# A helical minibinder on a DUF2294 domain

The surface this binder covers is mostly β-sheet, with exposed leucine, valine and methionine side chains bordered by histidines and charged residues. It belongs to a DUF2294 domain-containing protein from Solirubrobacterales.

Target: MSSAQPAAPDRGSPRSAIANAVVRLHAEHYGRGPTRARAHLGDDHVLVVLEDVLTVAERTLVRHGHGDKVKAARESFNDALRGEFVAAVEGIIGRRVRACLCQLHLEPEVAMELFMLEPAA

The starting binder has 64 residues and three helices: QIIKAFGYDLDNEEEAALIALKIFLKFMEEDMKNGTGVTESNEDQYKLLKELVEKYEKKILKKR

A model of the two together, with the target as the first chain:
């Protein structure tokens, strides 16, 4: 929730909005979101690093040797949800996304969502 | 419990982003080396990530 008196150009606001949107989408579709998200804005990309992303069930599967299945399922979900992630980022940053790259690493448990932007011309 | 030294304590966003990208590039290389299914899609993603890392490195070096 923004305050009633937002400061003029706050370069940190798009980063927070993107991180929050990504966390919310994870929570909506997986039942819980990552506990920490960091967004980085570059000239031609948006990078979101996520920590503590797995559900309890997924973490249980990883402990029992089924990590490859968890990674595959997350890839399928990311493919299915790509449009929602892209729309959220485009809506916040005001530029089109030309590619989305998602990676989940299990040890340590960390994920990346990388959005490549169309050139600003 | 994440890799804190790679971007947690840095206020320079470009350096923090580069460190994070390098970590994920290394993770992808390890997956490919361990036979975690190297496909044409994975190679395209690897090239894209590697190109981005190189762009950041050049940009940071120009700033000293």
């Amino acid at each position: 929730m923004s305050s009633a008196q937002p400061a003029a150009p706050d370069r940190g606001s798009p980063r927070s909005a993107i991180a929050n949107a990504v966390v919310r989408l994870h929570a909506e579709h997986y039942g819980r979101g990552p506990t920490r998200a960091r967004a980085h804005l570059g000239d031609d990309h948006v990078l979101v690093v996520l920590e503590d992303v797995l559900t309890v069930a997924e973490r249980t599967l990883v402990r029992h040797g089924h990590g490859d299945k968890v990674k595959a399922a997350r890839e399928s979900f990311n493919d299915a949800l790509r449009g929602e992630f892209v729309a959220a980022v485009e809506g916040i940053i005001g530029r089109r996304v030309r590619a989305c790259l998602c990676q989940l690493h299990l040890e340590p448990e960390v994920a990346m969502e990388l959005f490549m932007l169309e050139p600003a011309a | 419990q994440i890799i804190k030294a790679f971007g947690y304590d840095l206020d320079n966003e470009e350096e923090a982003a580069l460190i994070a990208l390098k970590i994920f590039l290394k993770f992808m290389e390890e997956d490919m080396k361990n036979g975690t299914g190297v496909t044409e899609s994975n190679e395209d993603q690897y090239k894209l990530l590697k190109e981005l890392v190189e762009k950041y490195e050049k940009k940071i070096l120009k700033k000293r």

Its second helix lays L21 on target L47, and F24 on target Q103, V110, A111 and M112. Its third brings L48, L49 and L52 against target M116, M112 and L114, respectively.

All structures, and every gain or loss of binding, are computed rather than measured. Each mutant is compared with the parent, the best design up to that point.

## 1. I2K, A16W, A20L, L48R

Together, I2K, A16W, A20L and L48R are predicted to be very unfavorable for binding. No reliable pose emerges. Charges replace I2, which lay on target E51 and V110, and L48, which lay on target M116, while two alanines close to the sheet become bulky. Either lost packing or crowding could be responsible.

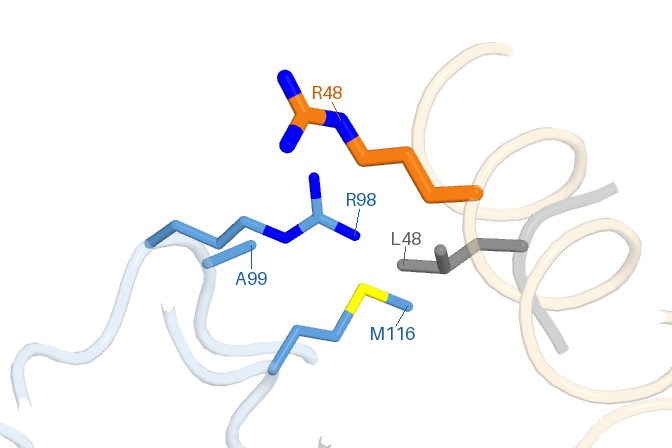
L48R near target R98, A99 and M116, with the old side chain gray, the new one orange and target residues blue. In every panel, a dashed line is a polar contact in that particular model; only those that persist from model to model count as bonds in the text.

## 2. Y8K

Following Y8K, the binder is expected to bind about as strongly as before. The loop tyrosine only grazes target R38 in this parent, so there is probably little to lose. The lysine finds no lasting partner, and binder F27 slips off target P108.

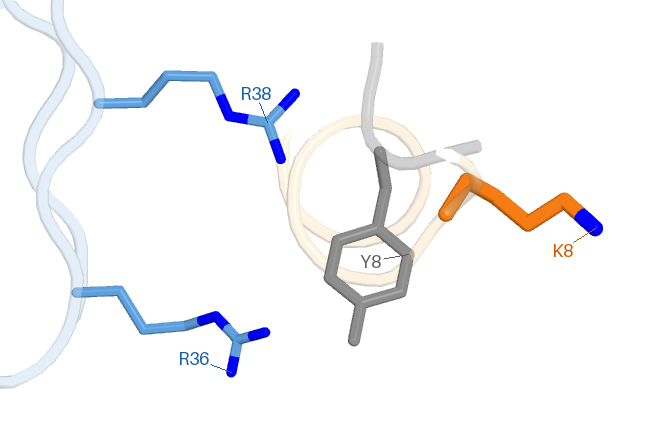
Y8K beside target R36 and R38.

## 3. G7S, F24S, M28I

In the G7S, F24S, M28I mutant, the modelled interaction is weakened. The binder has no dependable placement. G7 had no stable contact and M28 only brushed target Q103, so the likeliest cause is losing the F24 ring from target V110 and M112, though this is not isolated.

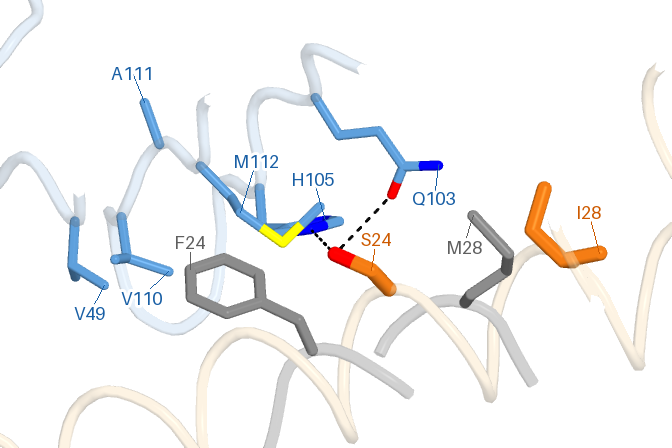
F24S and M28I near target Q103, V110 and M112.

## 4. L10Y, L21V, F24R, L49R

The combination L10Y, L21V, F24R and L49R is predicted to be highly unfavorable. Again the pose is uncertain. Valine shortens the side chain that reached target L47, and arginines replace two residues that covered target M112. Burying charge on that nonpolar patch would plausibly be costly.

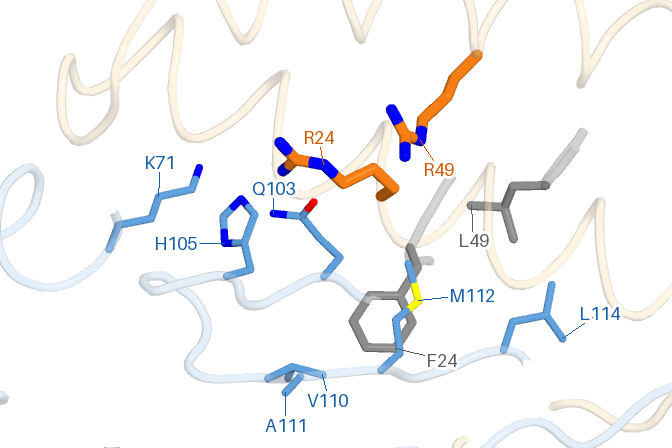
F24R and L49R near target V110, M112 and L114.

## 5. L10Y

With L10Y alone, predicted binding is about as strong as before. The leucine skimmed target R38, and the tyrosine makes no persistent contact. This points to the other substitutions as the trouble in mutant 4.

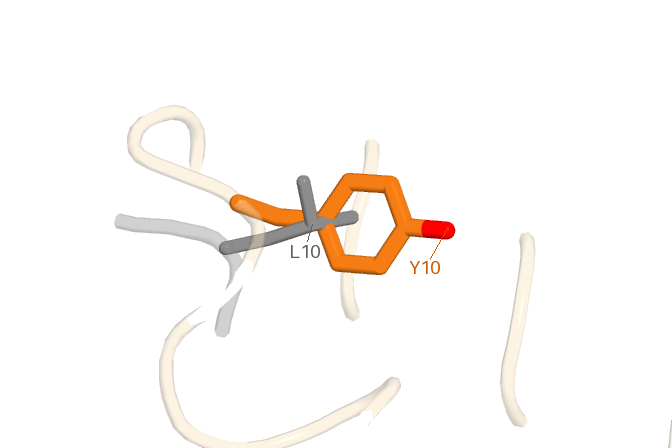
L10Y, with no target residue near enough to draw.

## 6. N42R

In the N42R mutant, the computed interaction is strengthened. The asparagine, on the third helix, had no regular partner, whereas the longer, positive arginine forms a salt bridge with target E75. That pairing probably helps, and binder L52 also gains packing on target M116. This mutant becomes the parent.

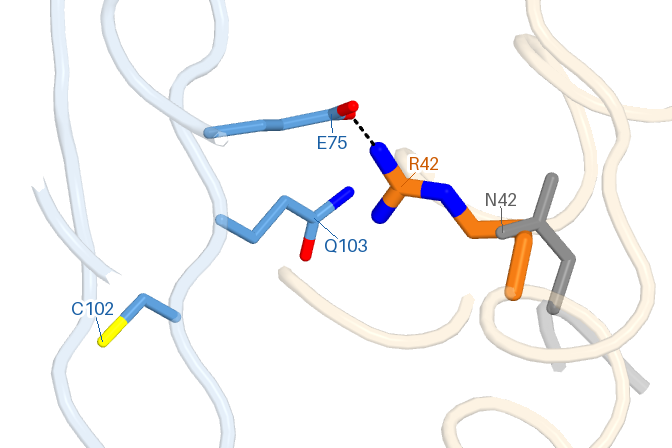
N42R with target E75, C102 and Q103.

## 7. I3R

I3R is predicted to be neutral for binding. Neither side chain holds a contact with the target. Binder Y8 loses its hydrogen bond and packing with target H40, apparently at little cost. The parent stays.

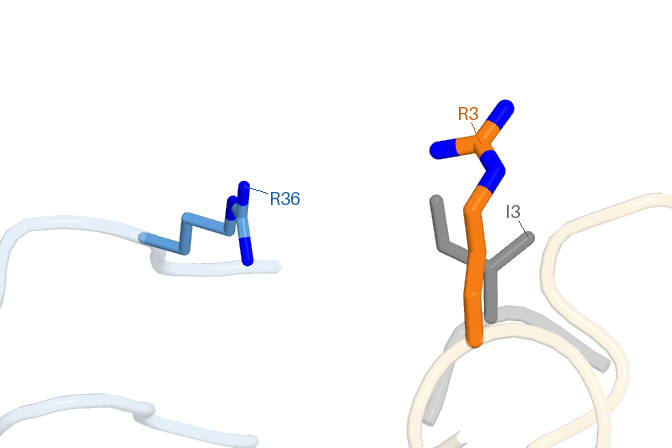
I3R near target R36.

## 8. M28N

Following M28N, expected binding is much as before. Methionine rests on target Q103 in this parent, and the shorter asparagine hardly reaches it, so that contact seems dispensable. The methionine is retained.

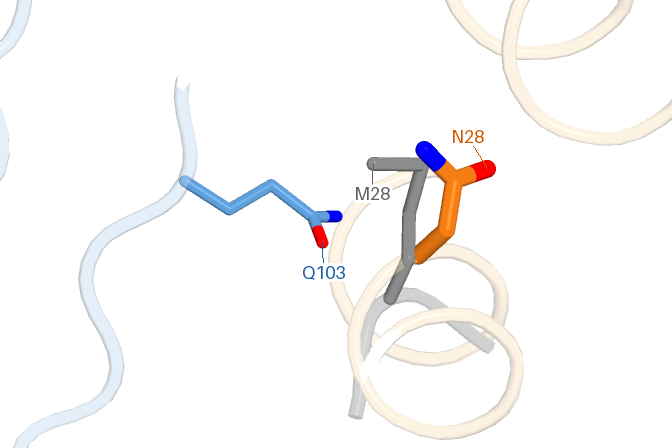
M28N beside target Q103.

## 9. I3R, F27W, T36I, Q45D

In the I3R, F27W, T36I, Q45D mutant, the modelled interaction is stronger. W27 keeps the phenylalanine's contacts with target H105 and P108, though not V110. D45 still lies on target L101, I36 still only grazes target D68, and R3 has no partner. Binder Y8 again leaves target H40. These contacts do not explain the gain, and all four substitutions carry forward.

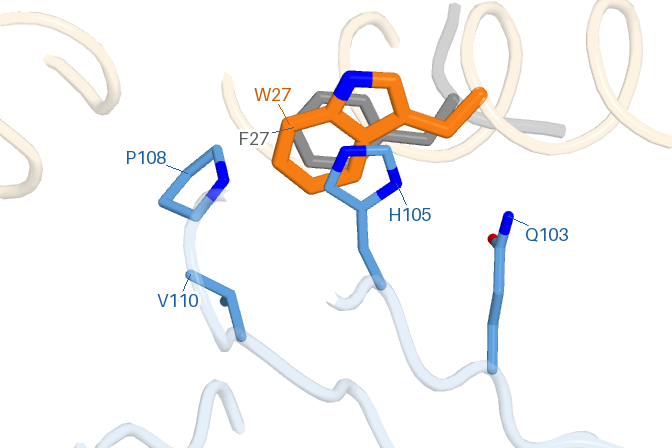
F27W among target Q103, H105, P108 and V110.

## 10. Q1S, A16I, S41A

Q1S, A16I and S41A together are predicted to be favorable. Positions 1 and 41 have no stable contacts before or after, and I16 brushes target R38 as well as the H40 that alanine skimmed.

The larger changes are elsewhere. Binder F6 gains target M112, L21 gains target H45, and F24 moves onto target L47, giving up V49, V110 and a backbone hydrogen bond to Q103. Better seating on the sheet may be the benefit, but no single substitution can be credited. This is the new parent.

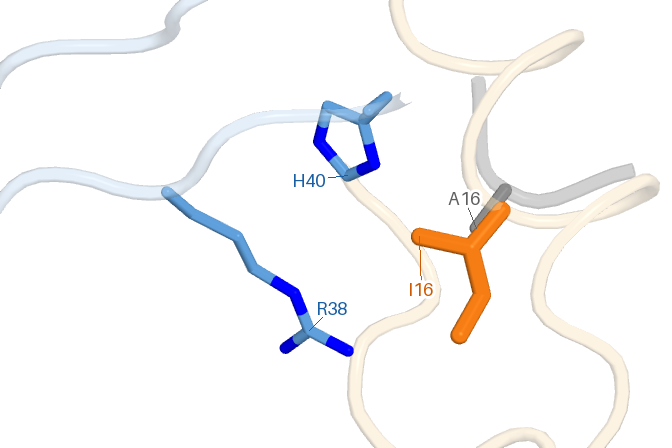
A16I next to target R38 and H40.

## 11. I2V

Following I2V, the binder is expected to hold the target about as well as before. Valine covers the same target residues, E51, P108 and V110, so the smaller branched side chain seems sufficient. The parent keeps I2.

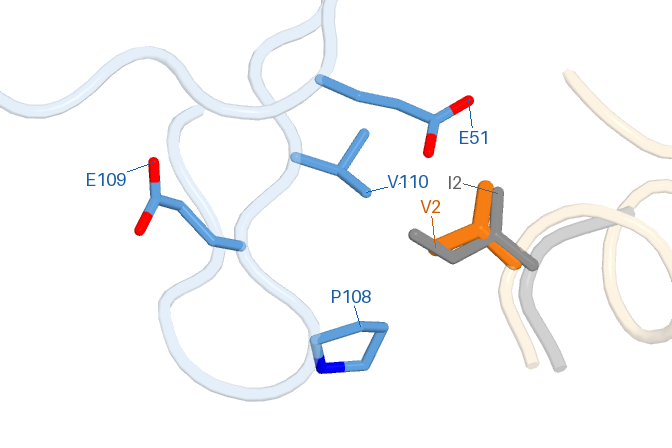
I2V against target E51, P108 and V110.

## 12. F6S, I16Y, F24H

In the F6S, I16Y, F24H mutant, the computed interaction is greatly weakened. Serine abandons F6's contacts with target V49, V110 and M112. H24 keeps target Q103 and M112 and adds A111, but loses L47, L101, C102 and L114. Y16 does settle on target R38 and H40, while binder Y8 comes off R38. Stripping two phenyl rings from the hydrophobic center is the most plausible cause.

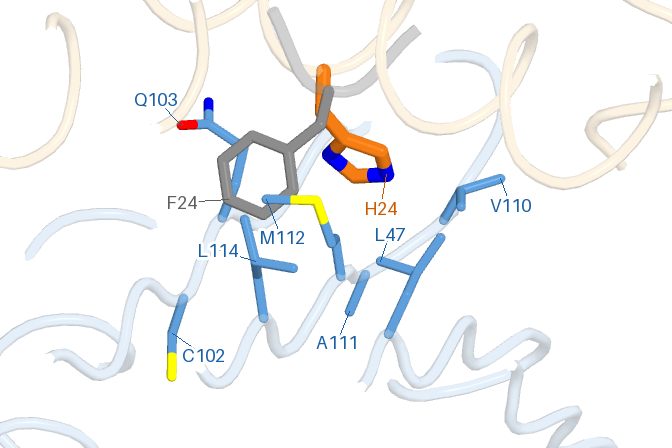
F24H among target L47, Q103, M112 and L114.

## 13. Y8F, I16M, L21F

The set Y8F, I16M and L21F is predicted to be neutral. F8 shifts from target R38 to H40 and V49, M16 just skims target H40, and F21 keeps target H45 and L114 but loses L47. Binder I36 gains packing on target D68 and K71, while E13 loses its salt bridge to target R38 and R3 comes near that like charge. Gains and losses may cancel, and the parent stays.

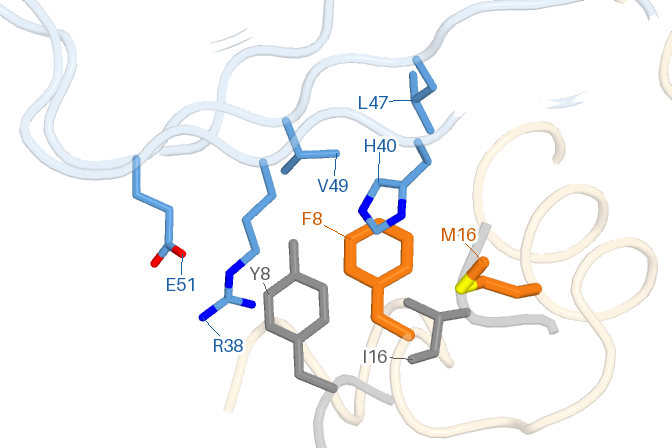
Y8F and I16M near target R38, H40 and V49.

## 14. E13W

Following E13W, predicted binding is far weaker. No trustworthy pose remains. The glutamate, on the second helix, formed salt bridges with target R15 and R38. Tryptophan removes the charge and adds bulk, and either could unsettle this basic edge.

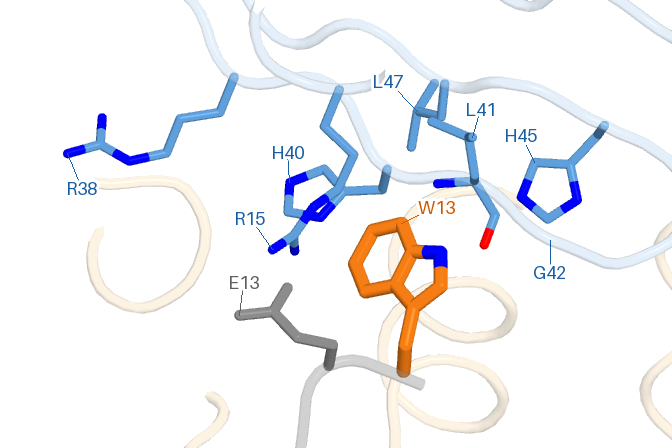
E13W near target R15, R38 and H40.

## 15. Y8H

In the Y8H mutant, the modelled interaction is much weaker. Tyrosine packs on target R38 in this parent, but histidine holds no contact. Binder E13 also loses its bridge to R38, and I2 leaves target P108 and V110. Since Y8K was tolerated earlier, the dependence on this ring seems to have arisen with the intervening substitutions.

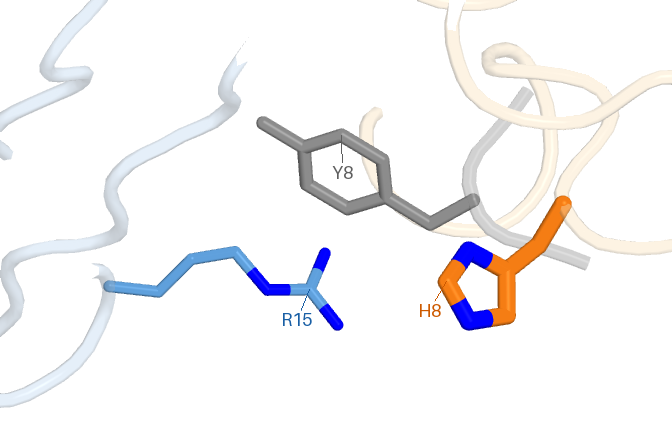
Y8H near target R15, with the old binder laid onto the new pose.

## 16. Y8S

Y8S is predicted to be strongly unfavorable. Serine also loses target R38, and E13's bridge to it goes too, along with binder I2's packing on target P108 and F6's on target M112. Binder Y56 gains hydrogen bonds to target H45 and the D43 backbone, but E14 approaches the like-charged D43. In this parent, a large ring at position 8 appears to steady the surrounding contacts.

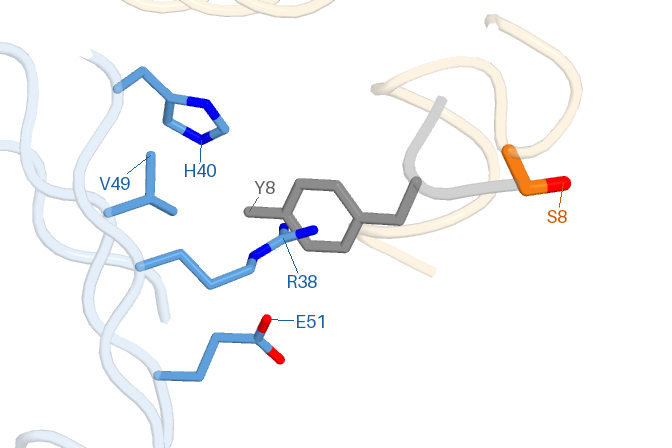
Y8S near target R38, H40 and V49.

## 17. L48I

Following L48I, the binder is expected to bind more strongly. Leucine contacted target M116, and isoleucine keeps that while adding L101. Branching nearer the backbone probably fits this nonpolar pair better, although binder L21 loses target H45. The substitution is kept.

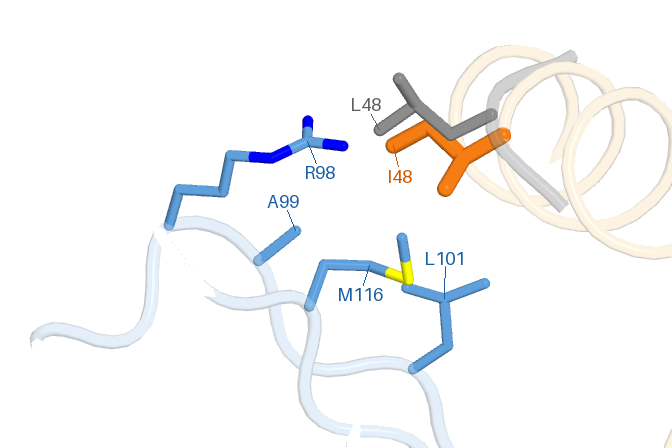
L48I against target L101 and M116.

## What the predictions favor on this target

Mutant 17 is the best design, with a confidently modelled interface and much better predicted binding than the start. It carries Q1S, I3R, A16I, F27W, T36I, S41A, N42R, Q45D and L48I.

Final sequence: SIRKAFGYDLDNEEEIALIALKIFLKWMEEDMKNGIGVTEAREDDYKILKELVEKYEKKILKKR

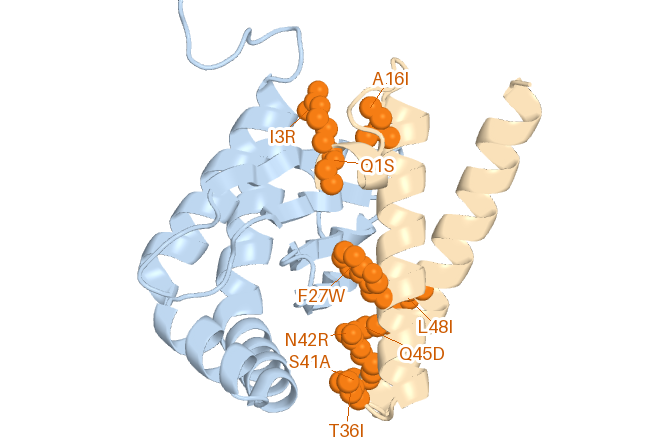
The final complex, with the target pale blue, the binder pale orange and side chains that differ from the start as orange spheres.

The predictions favor hydrophobic cover across the sheet. Binder F24 sits centrally on target L47, L101, M112 and L114, flanked by F6, L21, W27 and L52. Position 48 prefers isoleucine to leucine over target L101 and M116, and position 2 accepts isoleucine or valine.

At the rim, they favor complementary charge. Binder E13 pairs with target R15 and R38, D31 with target K71, and K55 and K59 with target D44 and D43, although of these only position 13 was varied. Arginine suits position 42, first pairing with target E75 and finally hydrogen bonding to target Q103 and the C102 backbone. Position 8 in the later designs is best left as tyrosine, or possibly phenylalanine, while positions 3, 10 and 28 tolerate the substitutions tried there alone.

The changes to avoid are tryptophan in place of E13, histidine or serine in place of Y8, and probably polar or charged residues over the hydrophobic center, though that last lesson rests on mutants with several substitutions.